Client: The target is a PilZ domain-containing protein from Marinobacter: MKPVAKPNLRNQQRVDVATKITIEKPDGCCLTCSVSNMSRTGVMVSCDQETIKELIPDQRAPAPGSWISVKTRFSVPVIPTQPVSVIADGNIVHMRRIARDEFQVGIQFAEFEGNGFDYVDRYVGKLLSDARNPA

The starting minibinder is: GDDDDDADSPFIRRARRRDRRLLRRARRRLRRARRAGDRRAVSRARRRAFRVFRRLIRLLKRHPHPSFQELLREFFELLD

Predicted structure:
Amino acid sequence: MKPVAKPNLRNQQRVDVATKITIEKPDGCCLTCSVSNMSRTGVMVSCDQETIKELIPDQRAPAPGSWISVKTRFSVPVIPTQPVSVIADGNIVHMRRIARDEFQVGIQFAEFEGNGFDYVDRYVGKLLSDARNPA
Amino acid sequence: GDDDDDADSPFIRRARRRDRRLLRRARRRLRRARRAGDRRAVSRARRRAFRVFRRLIRLLKRHPHPSFQELLREFFELLD
Repeated sequence: MKPVAKPNLRNQQRVDVATKITIEKPDGCCLTCSVSNMSRTGVMVSCDQETIKELIPDQRAPAPGSWISVKTRFSVPVIPTQPVSVIADGNIVHMRRIARDEFQVGIQFAEFEGNGFDYVDRYVGKLLSDARNPA
Repeated sequence: GDDDDDADSPFIRRARRRDRRLLRRARRRLRRARRAGDRRAVSRARRRAFRVFRRLIRLLKRHPHPSFQELLREFFELLD
């Protein structure tokens, strides 16, 4: 039996965030998208049709042999008043149309510059803790 | 099923065995750190697990194989 998708059970490992991310392809294409959620291993971003054509030109579902390598830049508020910049290499591993002009794109982190993993680990950990203790 | 998964090359079989071993070690290390309530040890264990996750990404890109995808998913969940 294939289970019916349960609402938000996967979110115990992902946190909803409202931030911007810059995605750079090796050919120099550079796009800014909105992050939908984040985990210690990746981000899910939302983008429109025009952006998806630039990001994934053939618009085919990503497969391991054909993942598109990208460089991502985003800020995490590890210190509440001083967000830190995170730079991570990643791969586009998921694409799904969720509305007529809205796509979800999954980017899996593959390598962080500097202390980037530690910043994401702390940030995601903080948000997961807050989700369990919302008051 | 009795599909011929034994047709995997010796390289695939060896890499799968090694990475399963690394997964078991990473789980054990992380579980131990969590039980101790040692936040820094948990962070160190996660960082080590991410290094293996990174290696699996590179392996899967060169050798797309269902068992490497499954191992990557298990590391993905472990880094939770």

Consultant: All the structures and binding outcomes here are a model's predictions, not measurements.

Client: What happens with A7G, R54Q and E77D in the binder?

Consultant: This variant is predicted to bind better and becomes the current lead. R54 lies against the target's A110 and E111, whereas Q54 hydrogen-bonds to the backbone of A110. Position 7 has no lasting contact either way, and D77 only begins to graze target Q12. An amide pairing with exposed strand backbone is a plausible cause, but the three mutations share the credit.

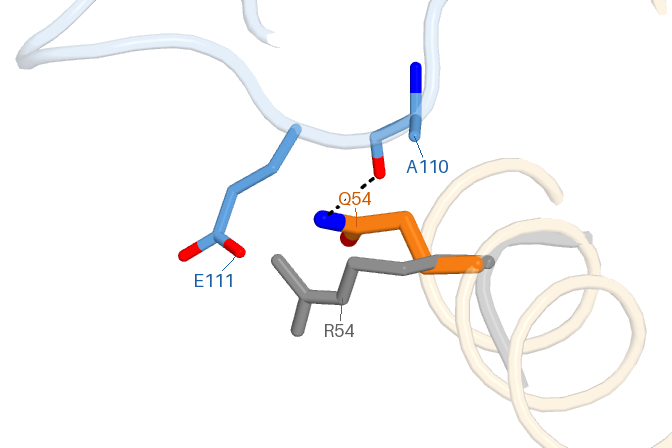
R54Q beside target A110 and E111, with the old side chain gray, the new one orange and target residues blue. These views use one predicted model apiece and draw its polar contacts as dashes; the text goes by what most predictions agree on, which may be fewer bonds.

Client: How about R46E, F53Q and L72R?

Consultant: The variant is far less likely to bind, by the model, and cannot be placed reliably. In the current lead, R46 rests against target R40 and F117 and forms a salt bridge with D121. The binder's F53 covers target T41 and Q108, while L72 skims target W67 and Q108. Reversing the charge facing D121 and removing an aromatic ring could both contribute.

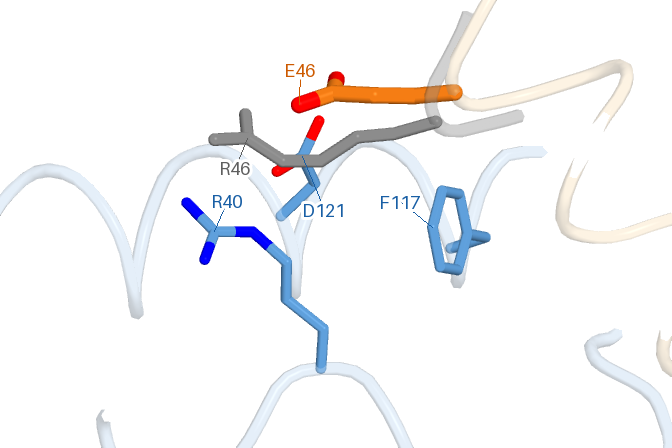
R46E overlaid on the earlier design's pose, with target R40, F117 and D121.

Client: And D19F, E74R and L79I?

Consultant: They are predicted to be harmless but bring no gain, so they are not kept. Positions 19 and 74 never settle against the target. L79 meets target T41, and I79 reaches R40 and F117 as well, while the binder's D80 gains a hydrogen bond to the T41 backbone.

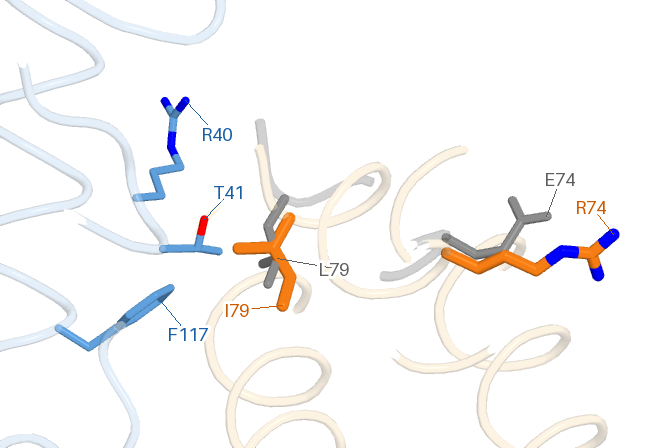
L79I and E74R, shown with target R40, T41 and F117.

Client: What does L79I do alone?

Consultant: Predicted binding is about the same, and leucine stays. Isoleucine again adds target R40 and F117 to the T41 contact, so touching more residues need not improve a design.

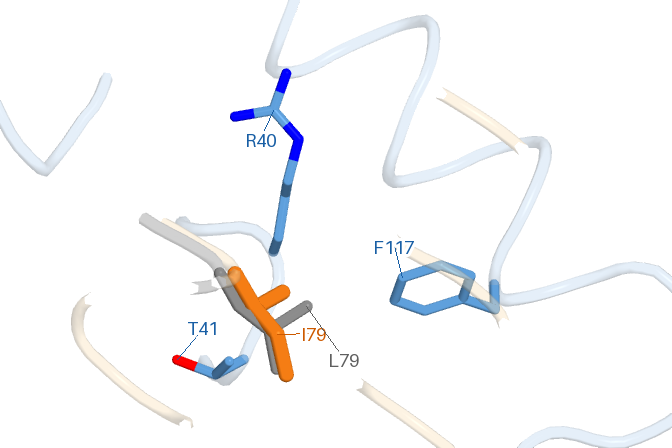
L79I with target R40, T41 and F117.

Client: What about R46F, F50W and I57V?

Consultant: This combination is expected to reduce affinity. F46 lies against target N11, R40, T41 and F117 but cannot form the D121 salt bridge. F50 nestles among the target's F109, F112 and F117, and the larger W50 trades F109 for T41. I57 covers target Q108 and A110, while the shorter valine only brushes A110.

The binder shifts, pulling F53 off its partners and L60 off target P64. New salt bridges, from R47 to target D121 and K61 to target D89, apparently do not compensate, and binder R39 nears the like-charged target R132.

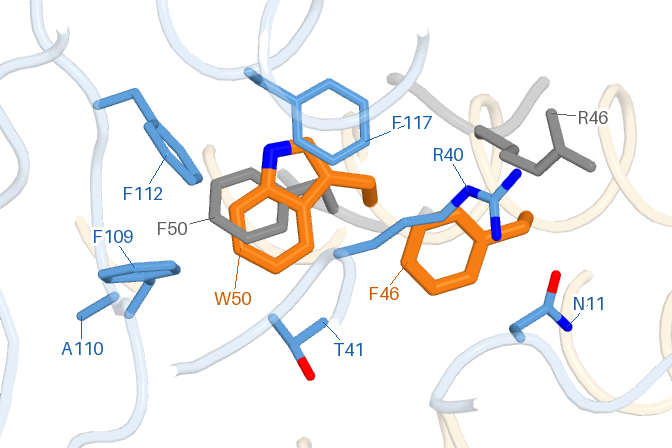
F50W and R46F among target N11, R40, T41, F109, A110, F112 and F117.

Client: How do S43K, F50E and D80Q fare?

Consultant: The variant is predicted to bind far worse, with no dependable binding geometry. In the current lead, S43 hardly reaches target D121, and the backbone of D80 hydrogen-bonds to target Q13. I suspect F50E most, since burying a carboxylate among the target's phenylalanines should be costly, but its effect is not isolated.

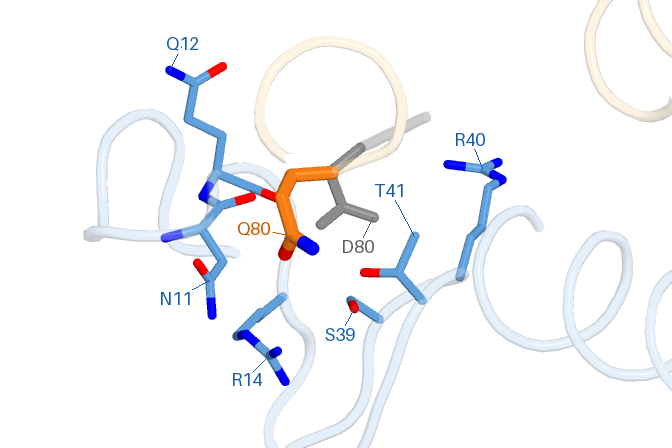
D80Q overlaid on the earlier design's pose, with target N11, Q12, R14, S39, R40 and T41.

Client: What comes of F53M?

Consultant: It is predicted to be harmless, though no improvement, and F53 stays. Methionine keeps target T41 but gives up Q108, which the binder's F76 picks up. The binder's P64 also meets the target's P64. A flexible hydrophobic side chain seems able to replace the ring.

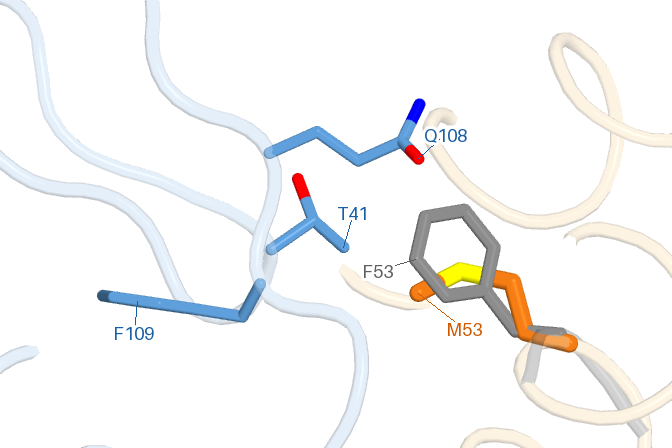
F53M with target T41, Q108 and F109.

Client: And S43N, R47M and Q69M?

Consultant: By the model, this variant is less likely to bind. M47 retains arginine's contact with target F117 but loses the salt bridge to D118. N43 only grazes target D118 and D121, and M69 sits more fully against target P64 than glutamine does. The lost charge pair is the likeliest explanation, although all three change together.

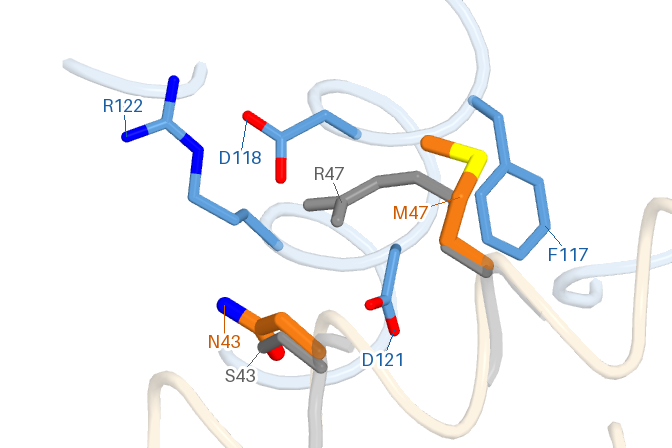
R47M and S43N with target F117, D118, D121 and R122.

Client: What does F76Q do?

Consultant: F76Q is expected to enhance affinity, and it joins A7G, R54Q and E77D in the current lead. Both side chains lie against target T41, so the contacts do not explain the gain. A polar amide may simply suit these surroundings better than a hydrophobic ring.

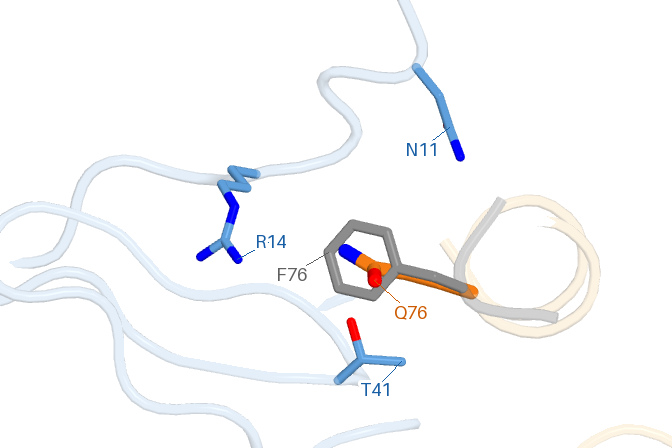
F76Q with target N11, R14 and T41.

Client: How about V52I?

Consultant: Expected affinity hardly moves, so valine stays. Neither residue makes a lasting contact with the target.

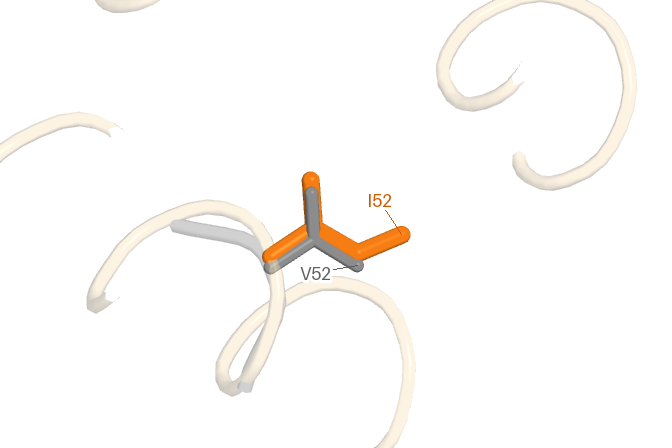
V52I, with no target residue near enough to draw.

Client: What about R46Q, F50V and the binder's P64Q?

Consultant: Together they are predicted to be very harmful, leaving no trustworthy pose. Q46 lacks the charge that pairs with target D121, and valine is probably too short to fill phenylalanine's place among target F109, F112 and F117. The loop proline that rests on target P64 also goes. Any of these losses may contribute.

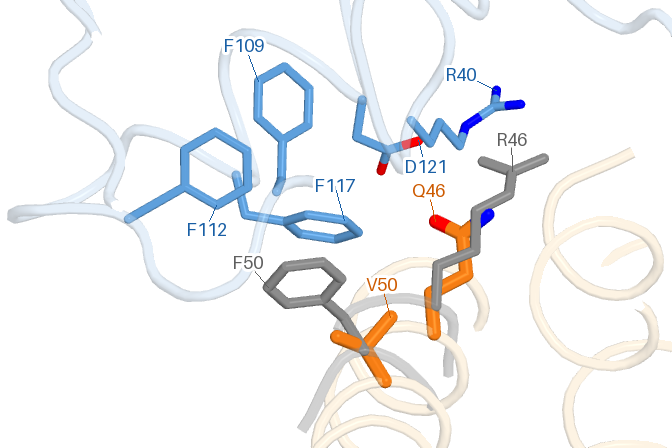
F50V and R46Q overlaid on the earlier design's pose, with target R40, F109, F112, F117 and D121.

Client: And Q69W, L79E and D80L?

Consultant: That variant is predicted to bind worse. W69 adds target W67 to the existing contact with target P64. E79 hydrogen-bonds to target Q13, giving up leucine's contact with T41 and its backbone bond to R40. L80 loses aspartate's hydrogen bond to target T41, instead leaning on R40 and bonding through its own backbone to Q12 and R40. The binder's Q76 leaves T41 too, so a general retreat from that threonine may be the cost.

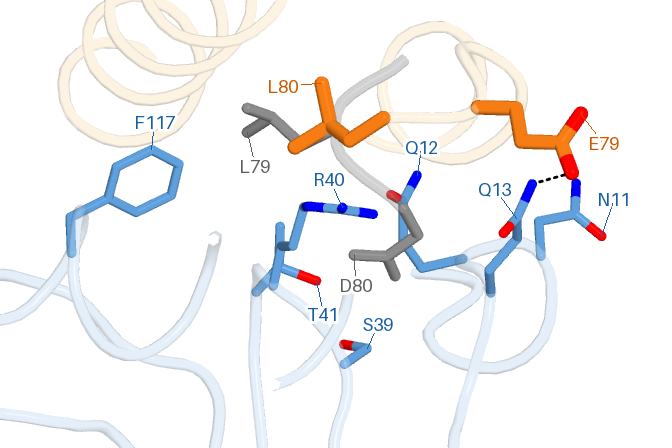
D80L and L79E with target N11, Q12, Q13, S39, R40, T41 and F117.

Client: How do F50M, F53N and I57L turn out?

Consultant: They are expected to reduce affinity sharply. M50 still reaches the same target phenylalanines, but N53 leaves target T41 and Q108 and merely brushes F109. L57 keeps target A110 while swapping Q108 for W67, and binder Q54 gains target E111. Losing ring-to-ring packing and uncovering Q108 may matter, though the contacts only partly explain so large a drop.

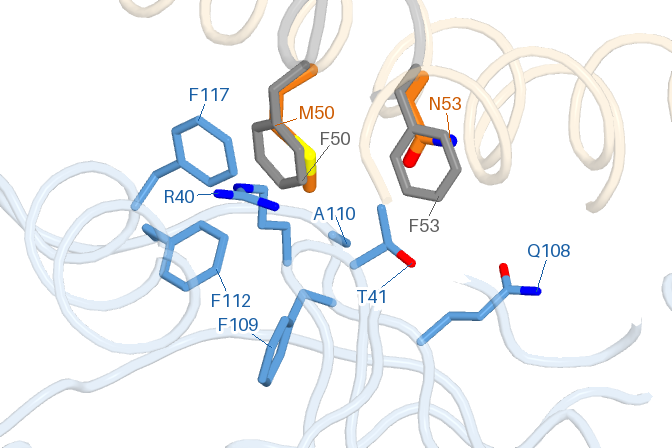
F50M and F53N with target R40, T41, Q108, F109, A110, F112 and F117.

Client: What happens with Q69N?

Consultant: The variant is about as likely to bind, by the model, and is not adopted. The shorter amide still reaches target P64. Nearby, binder K61 moves from target W67 to G65, and binder L60 loses target P64, which suggests this edge has some give.

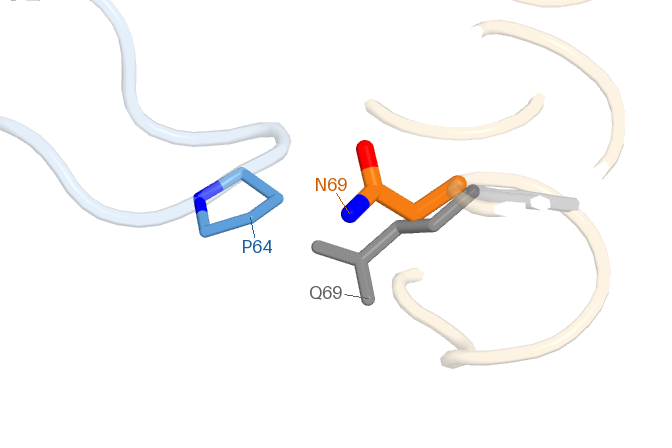
Q69N beside target P64.

Client: And L79I, now that Q76 is present?

Consultant: Once more it is predicted to be harmless, without displacing the current lead. I79 touches target R40, T41 and F117 but loses leucine's backbone hydrogen bond to R40. The binder's Q76 gains a hydrogen bond to target T41, and its D80 gains one to the R40 backbone, with no evident net benefit.

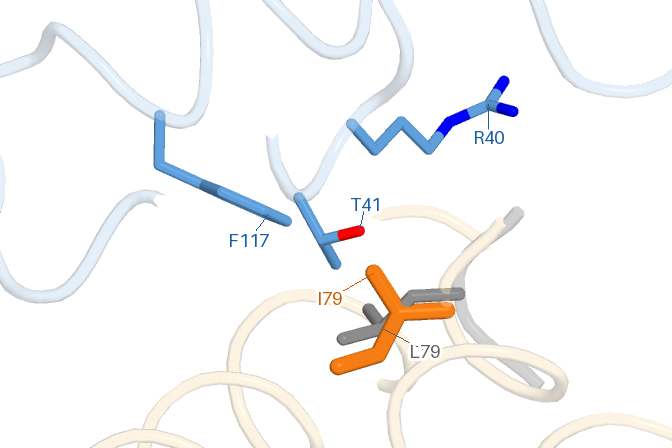
L79I next to target R40, T41 and F117.

Client: What about F53Y, I57T and Q69I?

Consultant: These are predicted to be harmful together. Y53 keeps target T41 and hydrogen-bonds to the backbones of T41 and F109, but loses Q108. T57 only skims the target strand from Q108 to A110, where isoleucine sits snugly. I69 keeps target P64, binder P64 gains target G65, and binder F50 loses target F109. The new hydrogen bonds seem not to repay the looser packing.

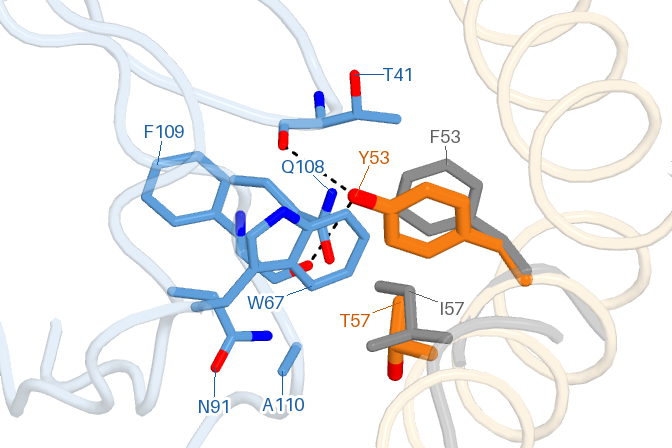
F53Y and I57T with target T41, W67, N91, Q108, F109 and A110.

Client: What does I12V do?

Consultant: It is predicted to bind about equally well, so I12 stays. This position in the second helix has no persistent target contact with either side chain.

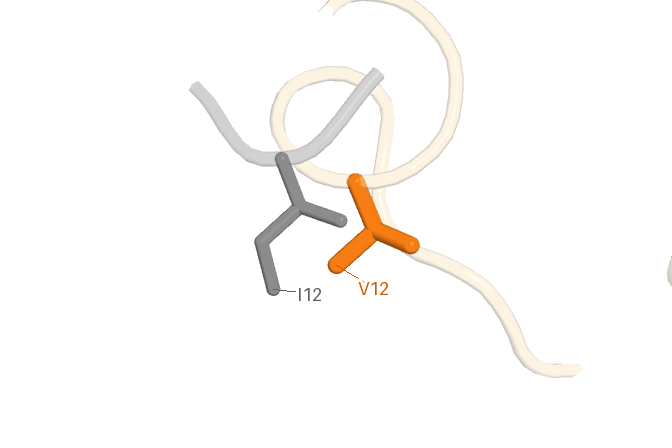
I12V, with no target residue close enough to show.

Client: Which design is best overall?

Consultant: The one carrying A7G, R54Q, F76Q and E77D. It is predicted to bind far better than the start, and its interface is modelled with confidence. Its sequence is: GDDDDDGDSPFIRRARRRDRRLLRRARRRLRRARRAGDRRAVSRARRRAFRVFQRLIRLLKRHPHPSFQELLREFQDLLD

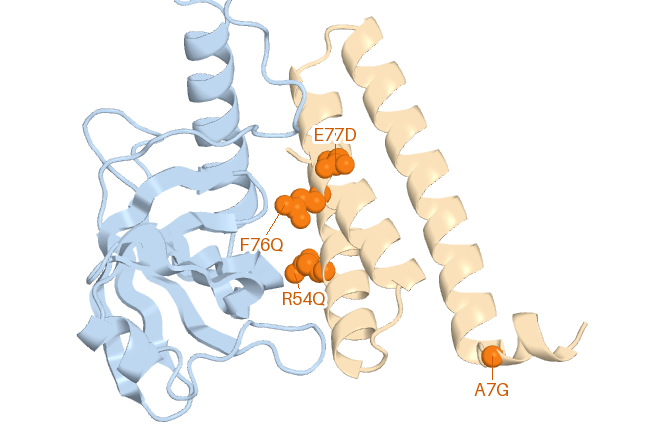
The whole final complex, with the target pale blue, the binder pale orange and side chains that differ from the start as orange spheres.

Client: So what does this target want from a binder?

Consultant: The predictions favor a hydrophobic center on the binder's third helix. That means phenylalanine at 50 against target F109, F112 and F117, phenylalanine or methionine at 53 against target T41, and isoleucine at 57 over target Q108 and A110. Around it, they favor arginines at 46 and 47, which lie along target F117 and pair with D121 and D118, and glutamine at 54 to bond with the target's A110 backbone.

At one edge, binder L60, K61, P64 and Q69 meet the target patch formed by P64, W67 and N91, and asparagine also serves at 69. Near target R40 and T41, the model prefers glutamine to phenylalanine at 76 and accepts leucine or isoleucine at 79, with binder D80 supplying a hydrogen bond.

The predictions disfavor variants that remove either arginine's charge, replace F50, put polar residues at 53 or 57, or draw the binder's tail away from target T41. Those warnings all come from combined mutations, so each one's individual weight is uncertain.